Changes to a nanobody directed at a DUF6922 domain-containing protein

The target is a DUF6922 domain-containing protein from Bacteroidota: MARDQIKSNSIHISDLSKHLFWDVDSTSIDFEKNKRLIIHRVMDYGLFIDWKILIKLYGIEEIAKIAIQIIDLDKRSASLISLLSGIPKDQFKCYTTPPLMPQHWSF

The starting binder is a nanobody, numbered sequentially along its chain: QVQLQESGGGLVQAGGSLRLSCAASGSSSSFDGMGWYRQAPGKQREFVAISLDGIPLYAGSVKGRFTISRDNAKNTVYLQMNSLEPEDTAVYYCNVFRNFVPYWGQGTQVTVSA

Folding the sequences together gives this model.
């Protein structure tokens, strides 16, 4: 089976968990235009099935390229993509950028 | 308890080929992903290739030269490495994962001489 056929048949936004897009109309989401949003949401809130979809859709290297720039990325998820991509944690902004107190939270 | 055994490493001249194998034991369940990472001396471990749900994905530096494949009956992943270059010299580690849990092999040395 050709790799192009697999891509052309495979992935729709409705394959991702519904909870990832609580604040937007998921039918308006485009995989290429909204790549950073999708990566960030799956990494912060995705189930394992959502992570598999993300990896199949974008590939580990492209996910990592985006993830290193996200300041408020979940650190456990950043650690996983650091492991999978081989990019050291100290290249990820979420590890190297101090959090902006008191903007967020109660935690 | 999952155990991974890599084999197939060795010394080869530039332009040559090697085939790595990694057999997983200690679990009857299949893995979501099976793949390969490598680490050269003084460098960080880097991604090489993974078979995720049967879909092969490659690092840019090996695409077109390396081919990953899997034998589900033997719970074994293979890496066919063609057109080897001295820059491919590294310890190659098998990685498998199920859910979010990764497992790692002990590594097999690949050395590519000029």
């Amino acid at each position: 089976m050709a790799r192009d056929q697999i891509k052309s048949n495979s992935i729709h936004i409705s394959d991702l968990s519904k909870h990832l897009f609580w604040d937007v109309d998921s039918t308006s989401i485009d995989f290429e235009k909204n790549k950073r949003l999708i990566i960030h949401r799956v990494m912060d809130y995705g189930l394992f099935i959502d992570w598999k979809i993300l990896i199949k859709l974008y590939g580990i290297e492209e996910i990592a390229k985006i993830a290193i720039q996200i300041i408020d990325l979940d650190k456990r998820s950043a650690s996983l993509i650091s492991l999978l991509s081989g990019i050291p944690k100290d290249q990820f902004k979420c590890y190297t950028t101090p959090p902006l107190m008191p903007q967020h939270w109660s935690f | 308890q999952v155990q991974l055994q890599e084999s197939g490493g060795g010394l080869v001249q530039a332009g040559g080929s090697l085939r790595l194998s990694c057999a997983a034991s200690g679990s009857s369940s299949s893995f979501d992903g099976m793949g390969w990472y490598r680490q050269a001396p003084g460098k960080q471990r880097e991604f090489v290739a993974i078979s995720l749900d049967g879909i092969p994905l490659y690092a840019g530096s090996v695409k077109g030269r390396f081919t990953i494949s899997r034998d589900n009956a033997k719970n074994t992943v293979y890496l066919q490495m063609n057109s080897l270059e001295p820059e491919d010299t590294a310890v190659y580690y098998c990685n498998v994962f199920r859910n979010f849990v990764p497992y790692w092999g002990q590594g097999t040395q690949v050395t590519v001489s000029a």

All structures and binding outcomes here come from computation rather than measurement.

1. F97L presumably makes the binder inferior to the parent sequence, which for now is the starting design. Phe97, in the binder's CDR3, rests against target Phe48, but the leucine variant cannot be placed reliably on the target. Leucine is hydrophobic too, so the ring's size or flat shape may be what matters.

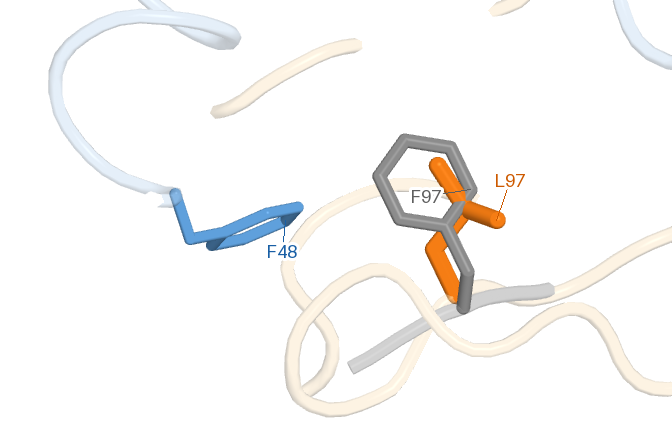
F97L overlaid on the parent pose near target Phe48, with the old side chain gray, the new one orange and the target blue. Only one of the repeated predictions is pictured each time, with dashes for its possible hydrogen bonds; only those that persist from model to model count as bonds in the text.

2. F100E is predicted to leave a poorer binder than the parent sequence. Phe100 of CDR3 lies against target Leu47, Phe48, Trp51 and Leu80. With glutamate, no dependable pose emerges, plausibly because a charge is costly to bury in so nonpolar a patch.

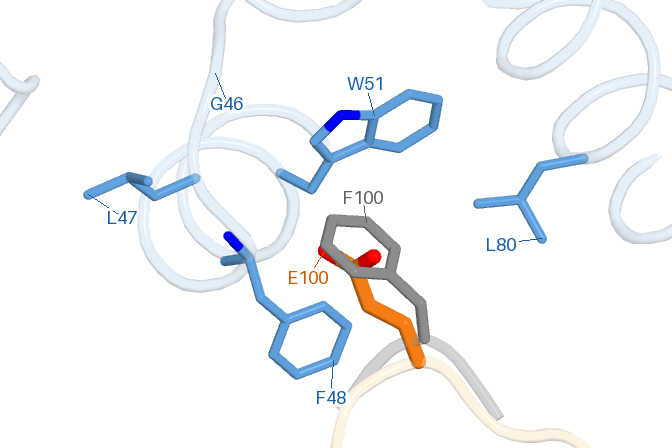
F100E overlaid on the parent pose, with target Leu47, Phe48, Trp51 and Leu80.

3. Together, P56W, N99W and F100I seem unfavorable to predicted binding. Pro56 in CDR2 has no consistent target contact, whereas Asn99 in CDR3 meets target Phe48 and Phe100 covers the nonpolar patch. The variant's placement is uncertain, and the three changes cannot be judged separately.

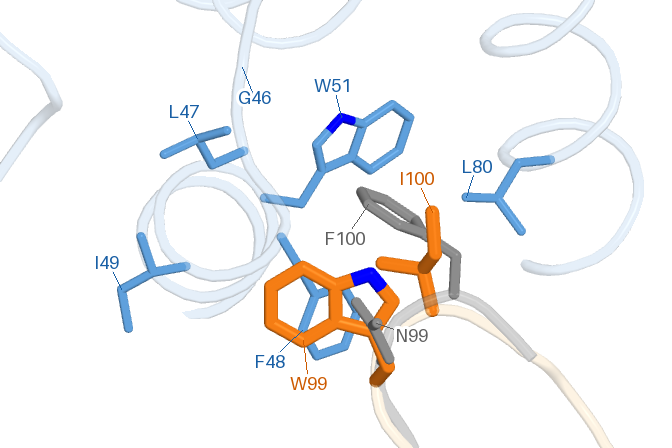
F100I and N99W overlaid on the parent pose, with target Phe48, Trp51 and Leu80.

4. Between N99G and the parent sequence, the predicted advantage goes to the variant. Asn99 presses against target Phe48, while glycine only grazes it. Reduced contact does not itself explain a gain, but glycine may relieve crowding or let CDR3 bend more comfortably. N99G becomes part of the parent sequence.

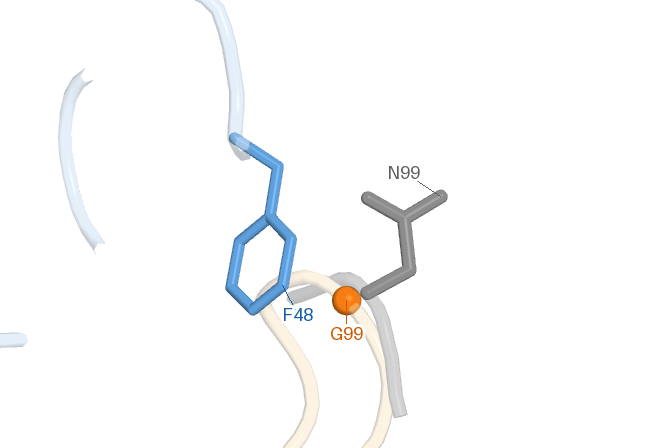
N99G beside target Phe48.

5. Once D32N, F97Y and F100I are introduced, the binder is predicted to become much weaker. Asp32 in CDR1 touches target Phe48 and forms a salt bridge with target Lys52, which neutral asparagine cannot do. The other changes alter two rings that also meet Phe48. The model finds no convincing pose, and any of the three could be responsible.

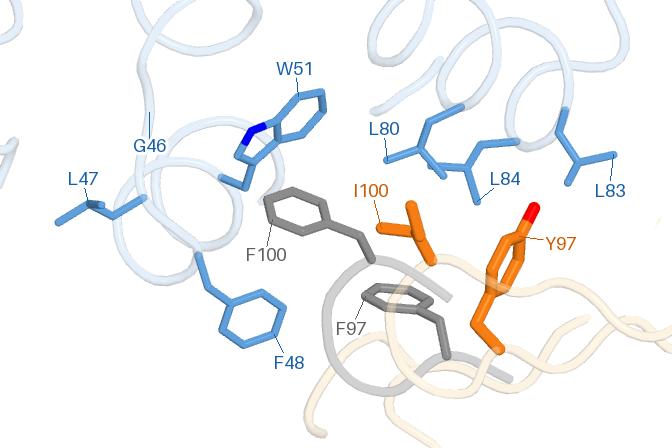
F100I and F97Y, with target Phe48, Trp51, Leu80, Leu83 and Leu84.

6. With L52V, binding is expected to decrease relative to the parent sequence. The binder's Leu52, in CDR2, nestles against Lys52, Ile55 and Lys56 on a target helix. The valine variant has no well-defined pose, perhaps because the shorter side chain cannot span this surface.

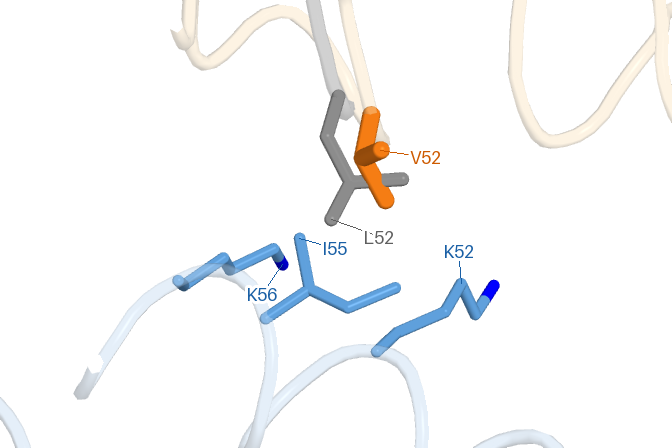
L52V facing target Lys52, Ile55 and Lys56.

7. G99V presumably makes the binder far inferior to the parent sequence. Gly99 only brushes target Phe48, yet with valine the binding arrangement becomes uncertain. A branched side chain may crowd the site or restrict the CDR3 backbone.

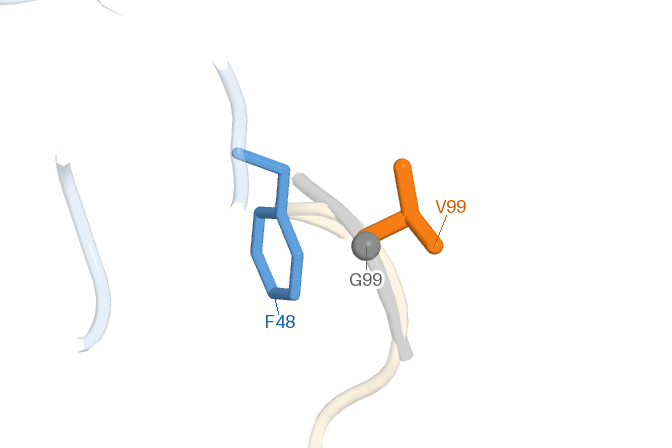
G99V beside target Phe48.

8. Against the parent sequence, I55Q is predicted to give a poorer binder. The binder's Ile55, in CDR2, leans on target Lys56, and the glutamine variant cannot be positioned with confidence. Lysine has a long hydrocarbon stem, which may favor a largely nonpolar neighbor over an amide.

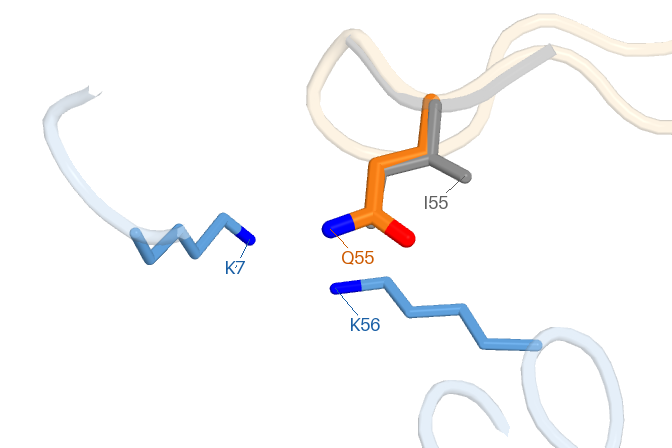
I55Q, with target Lys7 and Lys56.

9. In the model, G99L seems strongly unfavorable to binding. The faint contact between Gly99 and target Phe48 again gives way to an unresolved pose. Since asparagine, valine and leucine all fare worse than glycine, this CDR3 position appears to need minimal bulk or glycine's backbone freedom.

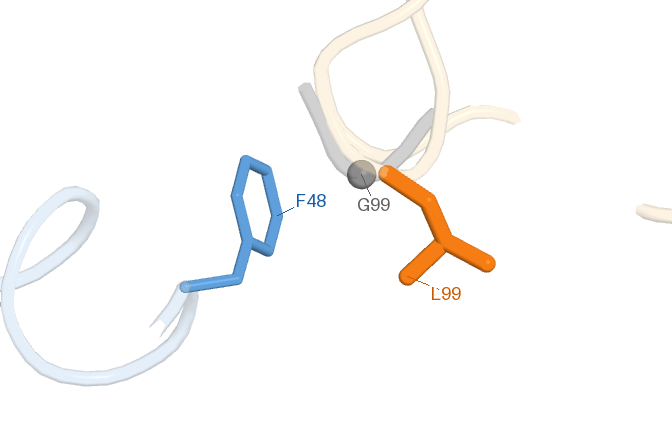
G99L beside target Phe48.

10. When D53R, A59Q and F97M together are compared with the parent sequence, the parent has a large predicted advantage. Asp53 in CDR2 forms salt bridges with target Lys52 and Lys56, so arginine would presumably turn attraction into repulsion. Ala59, also in CDR2, only skims target Glu61, and F97M removes the ring lying against target Phe48. Charge reversal is a plausible cause, but the variant has no reliable pose and the change is not tested alone.

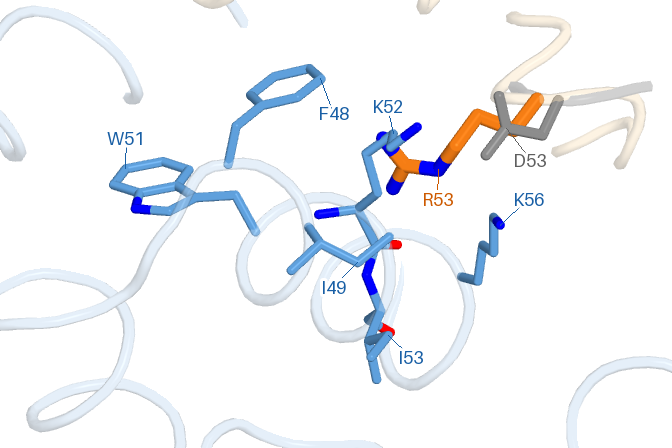
D53R overlaid on the parent pose, with target Phe48, Lys52 and Lys56.

11. Once L57D is introduced, the binder is predicted to become much tighter. Leu57 in CDR2 touches target Ile55, whereas aspartate sits against target Gly59 and hydrogen bonds to the backbone of target Ile60. A short carboxylate is well suited to accepting a bond from an exposed backbone NH, which probably helps here. In the binder's framework, Phe47 gains contact with target Ser85, while Arg45 loses a hydrogen bond to the backbone of target Leu83. L57D is carried forward alongside N99G.

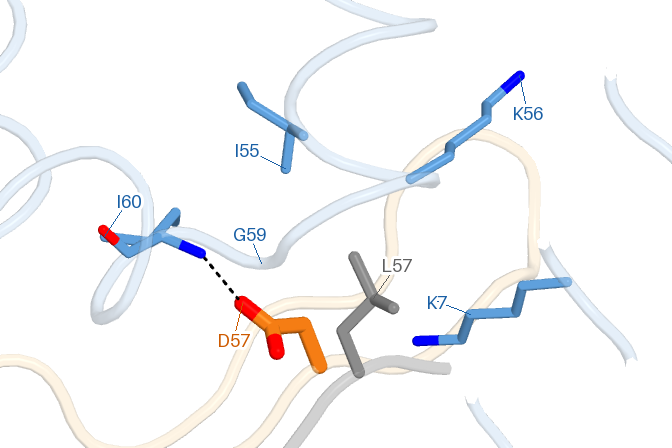
L57D, with target Ile55, Gly59 and Ile60.

12. With P102G, binding is expected to stay about level with the parent sequence. Pro102 in CDR3 rests on target Leu83, while glycine makes no lasting contact, and the binder's Asp53 also stops nestling against target Lys52. Neither contact appears essential. The parent sequence keeps its proline.

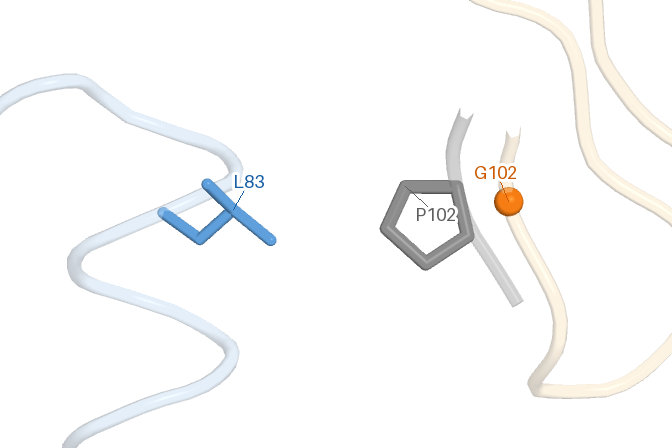
P102G beside target Leu83.

13. I50S, A59I and F100I together presumably make the binder far inferior to the parent sequence. In CDR2, serine replaces a nonpolar side chain that meets target Ile60, and isoleucine adds bulk where Ala59 grazes target Glu61. In CDR3, the ring against target Phe48, Trp51 and Leu80 is removed. No trustworthy pose results. F100I has now appeared in three poorer variants, which casts suspicion on it without isolating its effect.

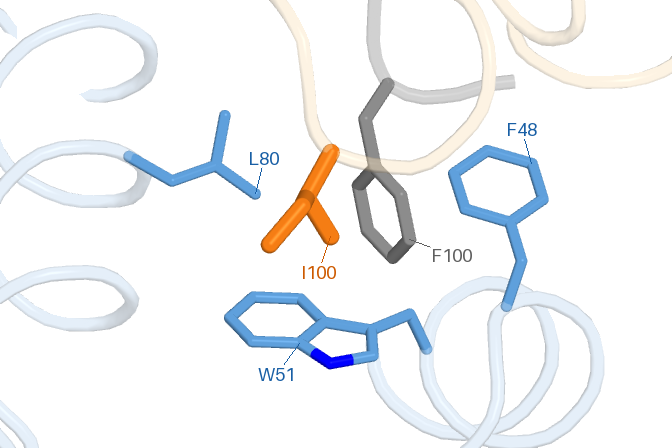
F100I, with target Phe48, Trp51 and Leu80.

14. I55Y is predicted to leave binding essentially unchanged. Tyrosine lies against target Lys56 just as isoleucine does. Taken with the glutamine result, this suggests that a broad nonpolar surface, aliphatic or aromatic, serves at this CDR2 position. The parent sequence retains Ile55.

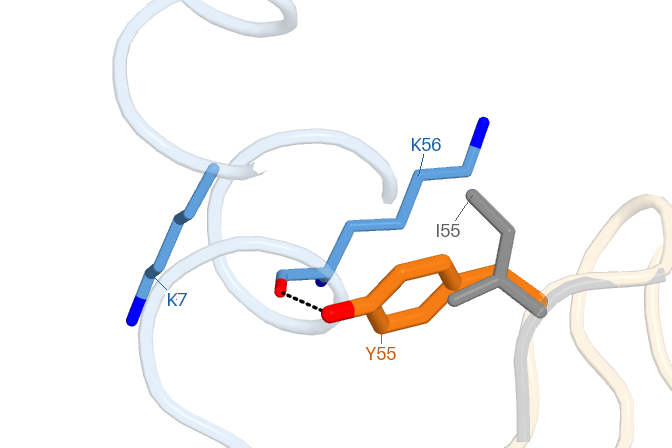
I55Y, with target Lys7 and Lys56.

15. The combination of S29F, D57L and P102G seems strongly unfavorable to predicted binding. Position 29 in CDR1 makes no persistent contact as either residue, and Gly102 again lets go of target Leu83. Leu57 returns to target Ile55, giving up the Gly59 contact and the hydrogen bond to Ile60, and the binder's Phe47 leaves target Ser85. Because P102G alone is neutral and D57L undoes a large gain, losing the aspartate is the likeliest cause, though S29F may contribute.

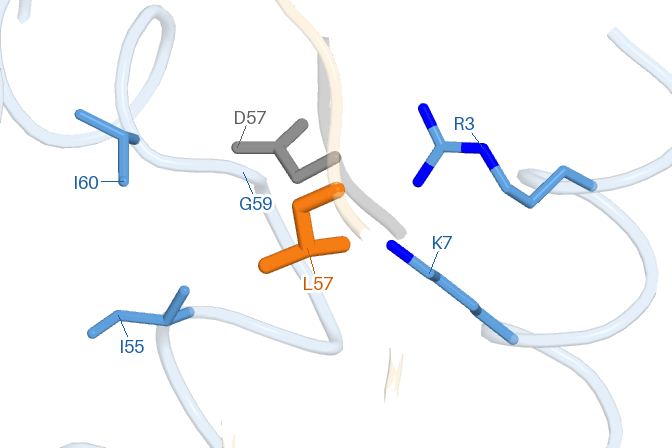
D57L, with target Ile55, Gly59 and Ile60.

16. Setting L52F, F100Y and P102G together against the parent sequence gives the variant the predicted advantage. The pose shifts. The binder's Phe52 keeps leucine's contacts with target Lys52 and Ile55, leaves Lys56, and reaches Phe48, Trp51 and Leu84. Tyr100 moves off target Phe48 and Trp51 to lie against Arg76 and Leu80, while Gly102 only brushes target Leu83. The CDR2 ring thus appears to take over the aromatic patch from CDR3, although no single change can be credited.

Elsewhere, framework Gln44 gains a hydrogen bond to target Gln91, and the binder's Asp53 and Ile55 gain contacts with target Phe48 and Lys52, respectively. The binder's Asp32 loses its contact and salt bridge with target Lys52, and its Ile50 draws away from target Ile60. All three changes enter the parent sequence.

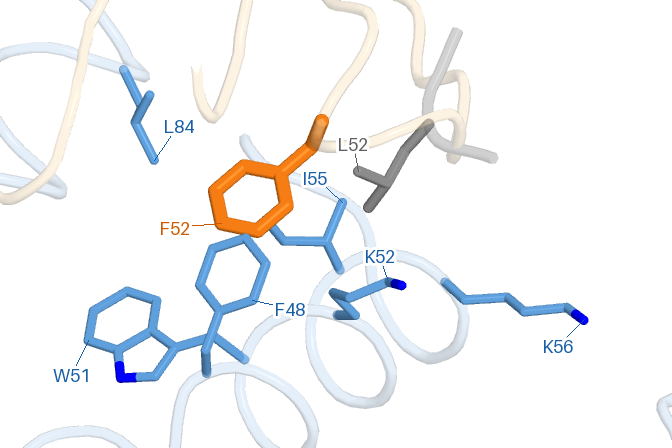
L52F, with target Phe48, Trp51, Lys52, Ile55, Lys56 and Leu84.

17. Once I50V, I55P and Y100L are introduced, the binder is predicted to become weaker. Val50 settles against target Leu84, which Ile50 only grazes, but Pro55 loses isoleucine's contacts with target Lys52 and Lys56. Leu100 keeps target Arg76 and Leu80 and adds Ser79 and Leu83. Framework Tyr37 and Trp104 gain contacts with target Ser85 and Gly86, respectively. However, the binder's Asp32 leaves target Phe48, and Gln44 loses both target Pro88 and the hydrogen bond to Gln91. These losses may outweigh the gains, but the individual changes are not separated. The parent sequence stands.

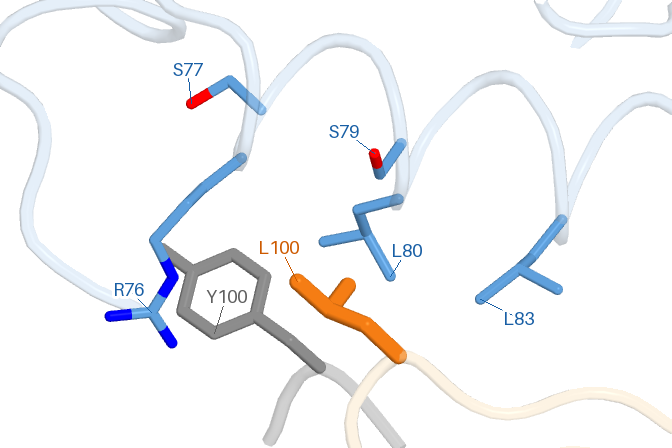
Y100L, with target Arg76, Ser79, Leu80 and Leu83.

The best design overall is variant 16, which carries L52F, L57D, N99G, F100Y and P102G. It has a confidently modelled interface and is predicted to bind far better than the starting design.

Its sequence is: QVQLQESGGGLVQAGGSLRLSCAASGSSSSFDGMGWYRQAPGKQREFVAISFDGIPDYAGSVKGRFTISRDNAKNTVYLQMNSLEPEDTAVYYCNVFRGYVGYWGQGTQVTVSA

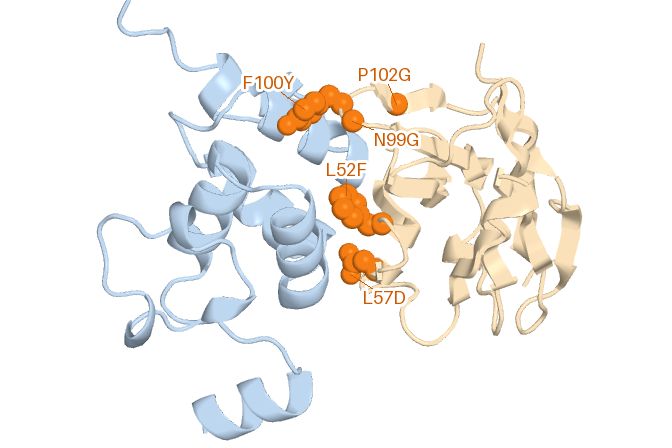
The final complex, with the target pale blue, the binder pale orange and the side chains that differ from the start as orange spheres.

The predictions favor a binder that covers this target's nonpolar helical surface with aromatic rings. In the best design, Phe52 meets target Phe48, Trp51, Ile55 and Leu84, Phe97 meets Leu80, Leu83 and Leu84, and Tyr100 meets Arg76 and Leu80. The framework extends the interface through Tyr37 at target Leu84, Phe47 at Ile60 and Ser85, Trp104 at Leu83, and Gln44 at Pro88 and Gln91.

Around this surface, the predictions favor aspartate at binder position 57 to bond with the backbone of target Ile60, and isoleucine or tyrosine at 55 against target Lys56. Asp53 keeps a salt bridge with target Lys52, though its contribution is never isolated. Glycine is preferred at binder position 99, while 102 accepts proline or glycine. The changes to avoid are added bulk at 99, smaller side chains at 52 or 97, glutamine at 55, a negative charge at 100, a return to leucine at 57 and, more tentatively, arginine at 53 or isoleucine at 100.